# Varying a nanobody against a DUF503 protein

The target is a DUF503 domain-containing protein from Chloroflexota, possibly just one domain of it.

Target sequence: MQVLVFKIKIRLHDSRSLKNKRQFVKSTSTVIQKKFNVSIAEVEDQDLWQLATFGISISGNSSYHLRSQIFNIVKLIEESKENISIIDSYEEILTGF

Starting nanobody: QVQLQESGGGLVQPGGSLRLSCAASGSLSRVLTVGWYRQDPGKGRELVALIYFNGSPRYAGSVKGRFTISRDNAKNTVYLEMSSLKPEDTAVYYCNARDFNSRGRLQDFWGQGTQVTVSS

Co-folded model of the target and the binder:
Amino acid sequence: MQVLVFKIKIRLHDSRSLKNKRQFVKSTSTVIQKKFNVSIAEVEDQDLWQLATFGISISGNSSYHLRSQIFNIVKLIEESKENISIIDSYEEILTGF
Amino acid sequence: QVQLQESGGGLVQPGGSLRLSCAASGSLSRVLTVGWYRQDPGKGRELVALIYFNGSPRYAGSVKGRFTISRDNAKNTVYLEMSSLKPEDTAVYYCNARDFNSRGRLQDFWGQGTQVTVSS
């Protein structure tokens, strides 16, 4: 068994309130959970209007397939709203389970 | 890791067309994105067009309908077909690929750039 852990930090250039950011986080998390059957949560920057940081984990048996799923998630995030930027990301695949 | 080589830039009149090519030394089918950015002197690089690993294209609003991006995986080559060129399209155009590096971070790989000049 392999587990992919992924953290992604996103700047929301058009966000004008904490409410705007939280709407983005909720809608994006819901869509990702439905499409990919993954664990996702906002893990950092909860009080910042223009930053959203997601933590994601996925279990599987193929590092190639796990990485393809993360690529689809990144694409979905980039397409979910205009004028956003990925400013940092980190992935790691844990093995030996 | 990925080495990128642009070609096809040059001088063209407004309303003209150019085709940019980008040849890669590694596989472009397994990277997150491959595409084109452009840069005016003293400014940051801005997105022009890219293709995701699944073949889906994305365009900057300023070039949508005028530029077409395509990829030939057998040749490891990305093309940018530019039409209805405007003076505002004058820039150095860079081929770019994005993928995770060995430390697990998304990394950009860049070509040397090719100059596109639209004279007015």

The nanobody sits across a helix and the neighboring strands. Its CDR1 and CDR2 loops meet the helix around target F71 and K75, while CDR3 reaches from the helix to target D88 through E91. Numbering runs sequentially along each chain, with no antibody scheme.

All structures and changes in binding here are computed, not measured. Each variant is made from the baseline, the best design so far, and compared with it.

## R30M, S56E and R98M

Binder R30 rests on target Y64, S56 grazes target K75, and R98 forms a salt bridge with target E78. What do two methionines and a glutamate do here?

The modelled interaction gets weaker, with no reliable pose. Losing the bridge to E78 may contribute, though the substitutions cannot be separated.

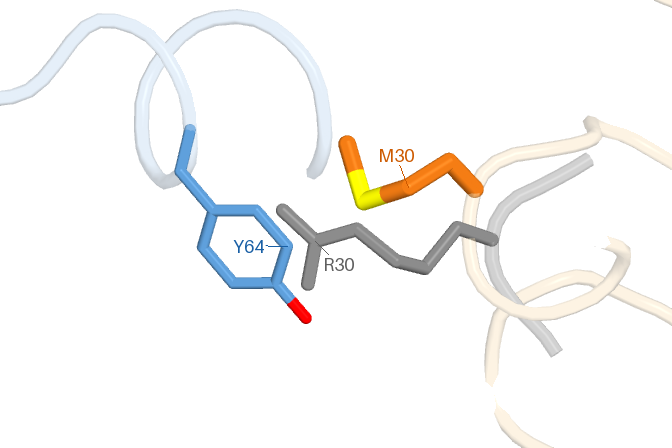
R30M near target Y64, with the old side chain gray, the new one orange and target residues blue. In every panel, a dashed line is a polar contact in that particular model; only those that persist from model to model count as bonds in the text.

## L32F, G104V and R105E

Binder L32 packs against target F71 and V74, G104 makes a backbone hydrogen bond with target E91, and R105 pairs with target D88 while leaning on Y90. What happens when all three change?

Predicted binding falls sharply, and the pose is uncertain. One possible cause is repulsion between the new glutamate and D88.

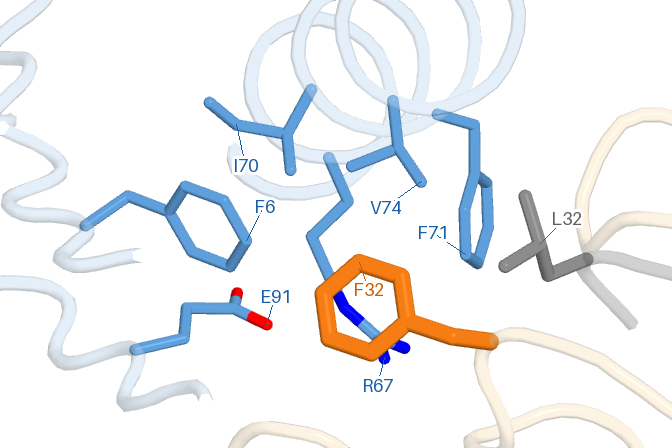
L32F with target F6, R67, I70, F71, V74 and E91.

## N54D and S56G

Binder N54 brushes target N72 and K75, and S56 also skims K75. How do aspartate and glycine compare?

They are predicted to boost binding, and both enter the baseline. D54 forms a salt bridge with K75, while G56 has no steady contact. The charge pair is a plausible explanation, though neither substitution is tested alone.

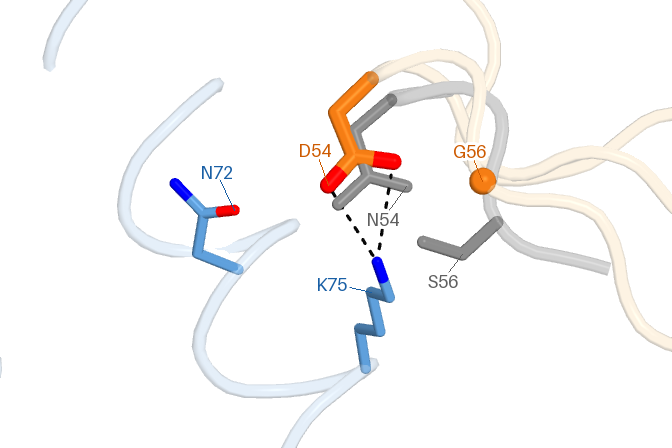
N54D and S56G beside target N72 and K75.

## F100I

Binder F100 packs against target F6, I70, F71 and E91. Does it matter if the ring becomes a branched chain?

Predicted binding is about the same, so F100 stays. I100 touches target R67, F71 and E91. Binder L106 gains packing on target I86, while binder D99 loses a salt bridge with R67. Hydrophobic bulk may matter more here than aromaticity.

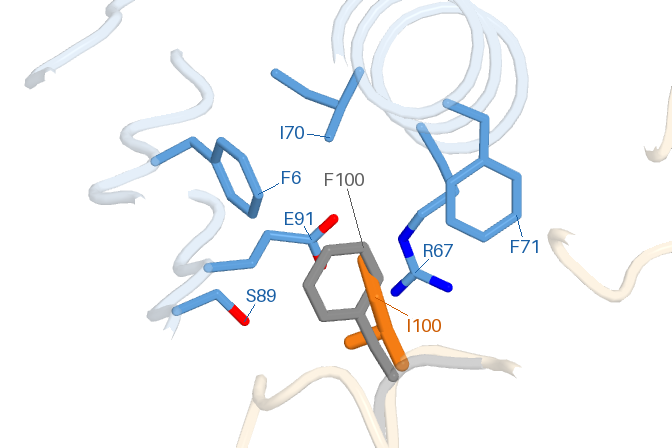
F100I among target F6, R67, I70, F71, S89 and E91.

## L32F and D99P

Binder L32 lies on target F71 and V74, and D99 pairs with target R67. What comes of phenylalanine and proline?

The modelled interaction gets much weaker, without a dependable pose. Proline removes the charge and constrains the backbone, which could distort CDR3, but its effect is not isolated.

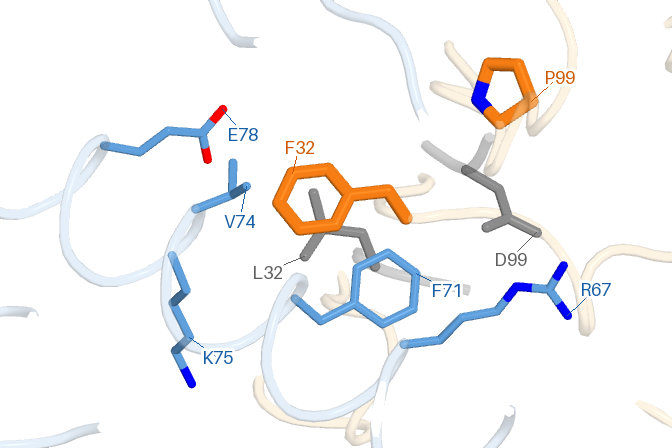
L32F and D99P with target R67, F71, V74, K75 and E78.

## Y52F

Binder Y52 packs on target K75 and hydrogen-bonds to E78. What does removing its hydroxyl do?

This alone is predicted to diminish binding greatly, leaving no trustworthy pose. Phenylalanine keeps the ring but cannot donate a hydrogen bond, so the link to E78 is probably important.

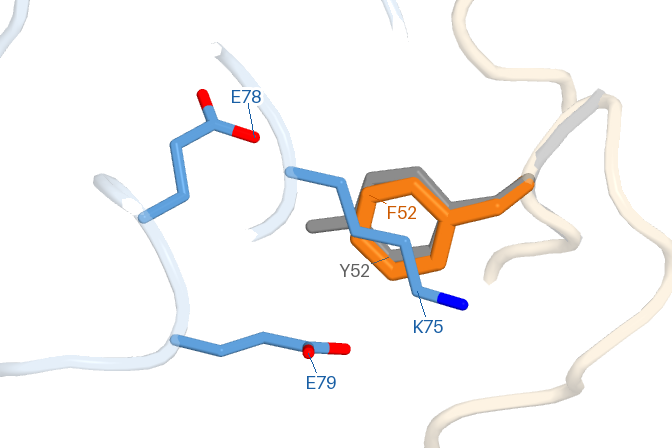
Y52F laid onto the earlier design's pose, with target K75, E78 and E79.

## R105G

Binder R105 bridges to target D88 and rests against Y90. How does the design fare without this side chain?

The modelled interaction weakens. G105 only grazes target S89. Binder F100 picks up target R67, but that apparently cannot replace the arginine's charge pairing and packing.

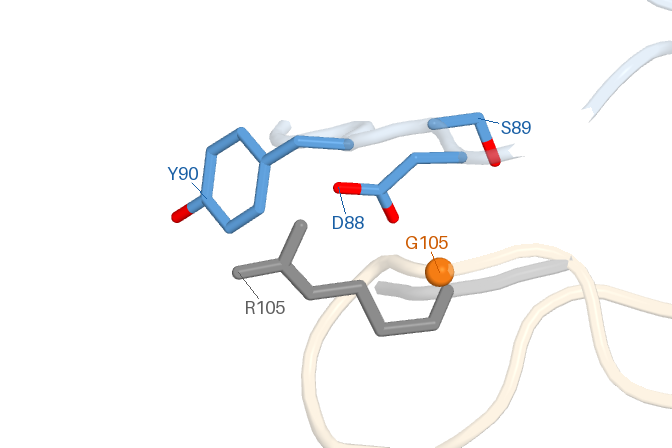
R105G beside target D88, S89 and Y90.

## F53Y, G104P and R105H

Binder F53 packs on target F71 and N72, G104 bonds to the backbone of target E91, and R105 engages target D88 and Y90. What follows from tyrosine, proline and histidine?

Predicted binding drops steeply, and no pose is convincing. Proline lacks a backbone NH, and histidine is shorter than arginine and mostly neutral, so either might loosen the hold on the strand. F53Y could also contribute.

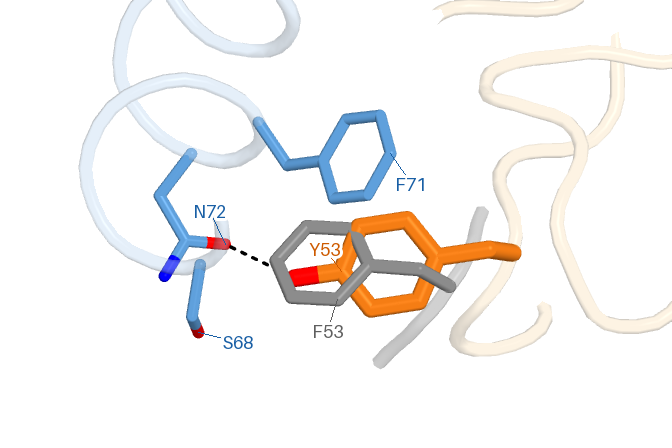
F53Y near target S68, F71 and N72.

## V31T, D54E and G104S

Binder V31 lightly touches target F71, D54 pairs with target K75, and G104 meets the backbone of target E91. How do these modest substitutions add up?

The modelled interaction becomes far weaker, and its geometry is unclear. Position 104 may need glycine's flexibility, but it never changes alone, so that remains a guess.

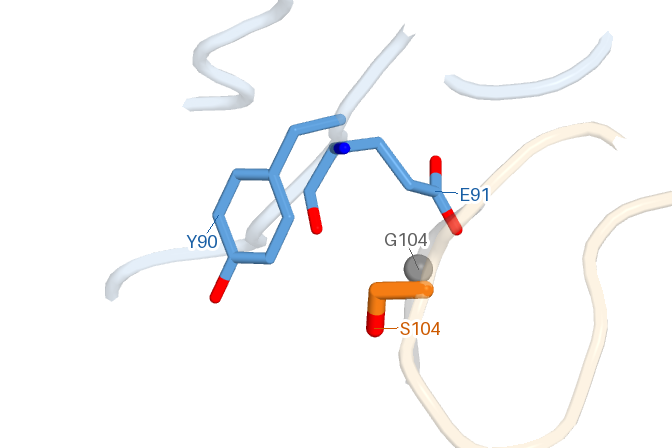
G104S beside target Y90 and E91.

## V31I

Binder V31 sits at the fringe of target F71. Does one more carbon make a difference?

The modelled interaction gets stronger, and I31 joins the baseline. It still only brushes F71, so the contacts do not explain the gain.

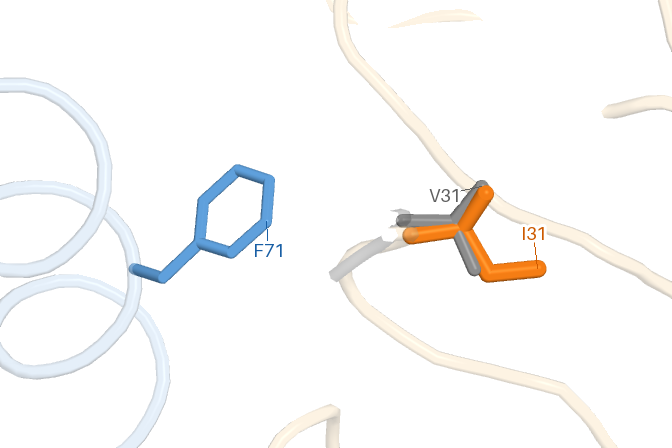
V31I near target F71.

## D54N and D99N

Binder D54 packs and pairs with target K75, while D99 pairs with target R67. What if both become neutral amides?

This is predicted to diminish binding severely. N54 hydrogen-bonds to target S68 instead, and N99 has no steady contact. Binder R30 moves from target Y64 to E91, and binder F53 and F100 lose target N72 and I70, respectively. Removing both salt bridges probably lets the nanobody shift.

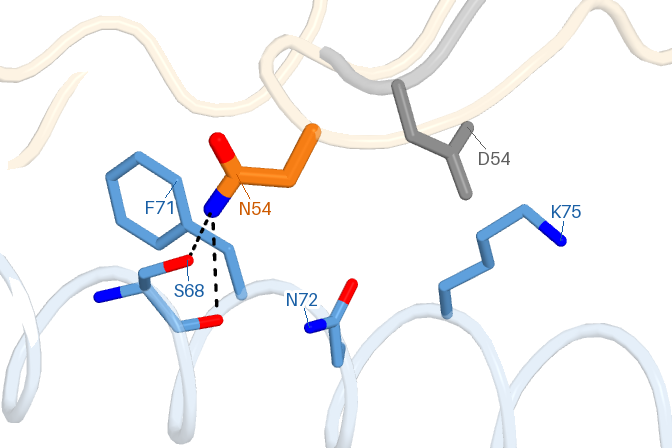
D54N with target S68, F71, N72 and K75.

## L32F and R105P

Binder L32 contacts target F71 and V74. R105 pairs with target D88, bonds to the S89 backbone and packs on Y90. What is the effect of phenylalanine and proline at these sites?

Predicted binding is much weaker. F32 keeps leucine's partners, but P105 merely skims its own. Binder R103 gains a bridge to target E92, while binder R30 leaves target Y64 and F100 leaves target E91. Given the R105G result, losing arginine is the likelier cause.

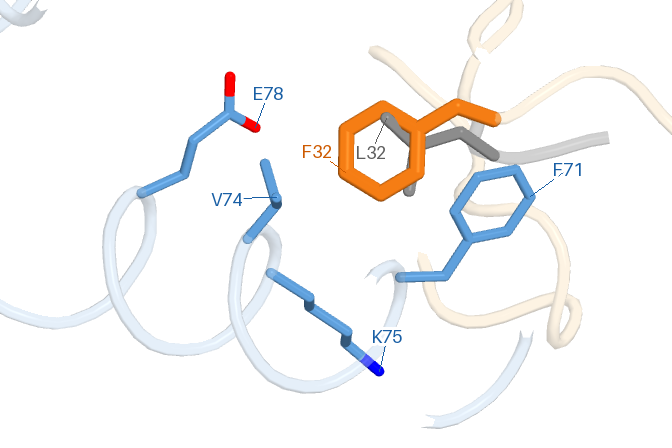
L32F with target F71, V74, K75 and E78.

## L106D

Binder L106 packs on target I86 and makes a backbone hydrogen bond to S89. How does an acid fare here?

The modelled interaction weakens dramatically, with no credible pose. Aspartate probably suits neither the hydrophobic I86 nor the nearby negative charge of target D88.

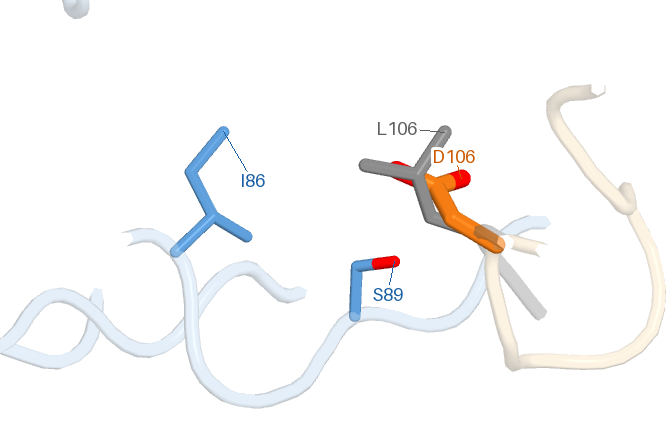
L106D laid onto the earlier design's pose, with target I86 and S89.

## L32F and D99P, alongside I31

Binder L32 still touches target F71 and V74, and D99 still pairs with target R67. Does this pair of substitutions behave differently now that the baseline carries I31?

Predicted binding again falls a long way, and the pose is unresolved. I31 apparently cannot offset whatever the pair disrupts.

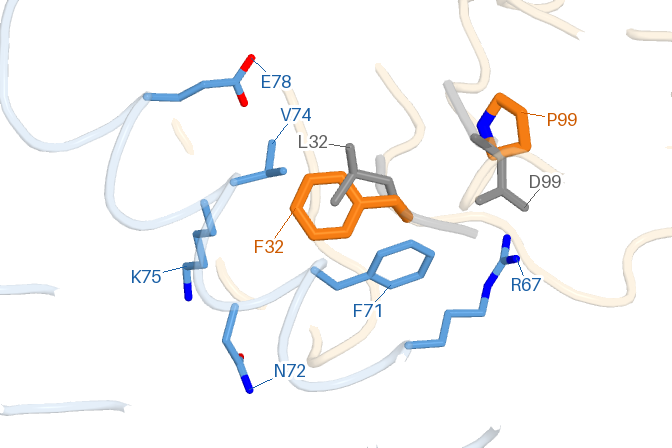
L32F and D99P laid onto the earlier design's pose, with target R67, F71, N72, V74, K75 and E78.

## L32F, T33S and N101S

Binder L32 rests on target F71 and V74, while T33 and N101 have no steady target contact. What does phenylalanine do alongside two serines?

The combination is predicted to boost binding and becomes the baseline. F32 adds target K75 to its partners, and neither serine makes steady contact. Binder R58 gains a bridge to target E78, and binder R30 trades target Y64 for R67 and a bridge to E91. Binder D99 loses its bridge to R67, and F100 leaves target I70.

The larger ring may cover the helix better, though the serines could help indirectly. Earlier losses with L32F may therefore stem from its companions.

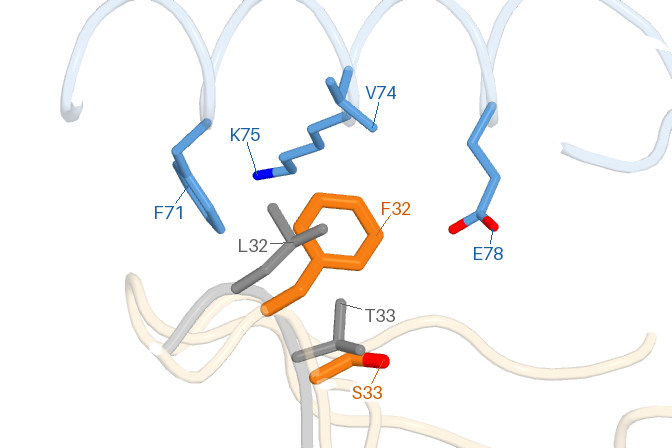
L32F and T33S with target F71, V74, K75 and E78.

## R30Y, F32L and R103S

Binder R30 pairs with target E91 and packs against the like-charged R67. F32 covers target F71, V74 and K75, while R103 rests on target Y90 and bonds to the E91 backbone. What do tyrosine, leucine and serine make of these sites?

The modelled interaction gets weaker. Y30 lies on target Y64, L32 lacks the K75 contact, and S103 just grazes Y90. Binder F100 regains target I70 and E91, but binder R58 keeps only a backbone hydrogen bond to target E78, and binder G104 and L106 lose target S89 and I86, respectively. The lost bridges and strand contacts probably outweigh the gains.

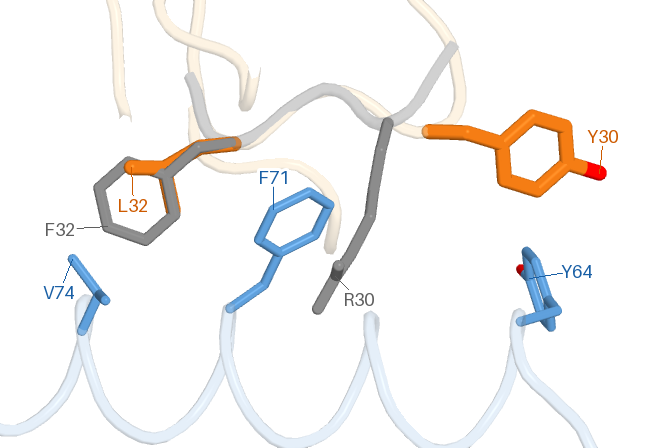
R30Y and F32L, with the old binder laid onto the new pose, near target Y64, F71 and V74.

## What this target wants

The best design carries V31I, L32F, T33S, N54D, S56G and N101S. Its predicted binding is far stronger than the starting nanobody's, and its interface is modelled with confidence.

Final nanobody: QVQLQESGGGLVQPGGSLRLSCAASGSLSRIFSVGWYRQDPGKGRELVALIYFDGGPRYAGSVKGRFTISRDNAKNTVYLEMSSLKPEDTAVYYCNARDFSSRGRLQDFWGQGTQVTVSS

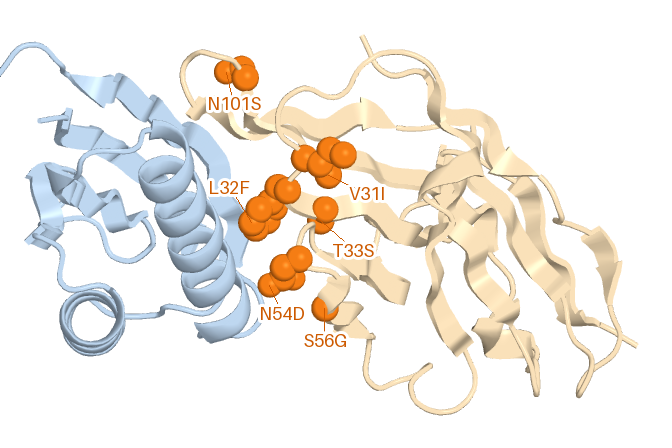
The whole final complex, with the target pale blue, the binder pale orange and side chains that differ from the start as orange spheres.

On the helix, the predictions favor hydrophobic cover for target F71 and V74, supplied by binder F32, F53 and F100, with isoleucine preferred to valine at 31. Charged and polar partners surround this patch: binder D54 meets target K75, while binder R58, R98 and the hydroxyl of Y52 meet target E78.

Along the strand, they favor arginine at binder 105 for target D88 and leucine at 106 for target I86. Binder R103, G104 and L106 supply backbone hydrogen bonds to target E91 and S89, and binder R30 also pairs with E91.

The clearest things to avoid, each predicted to weaken binding on its own, are removing the Y52 hydroxyl, stripping the R105 side chain and putting aspartate at 106. Prolines in CDR3 and replacements for G104 also look unfavorable, though that evidence comes only from combined substitutions.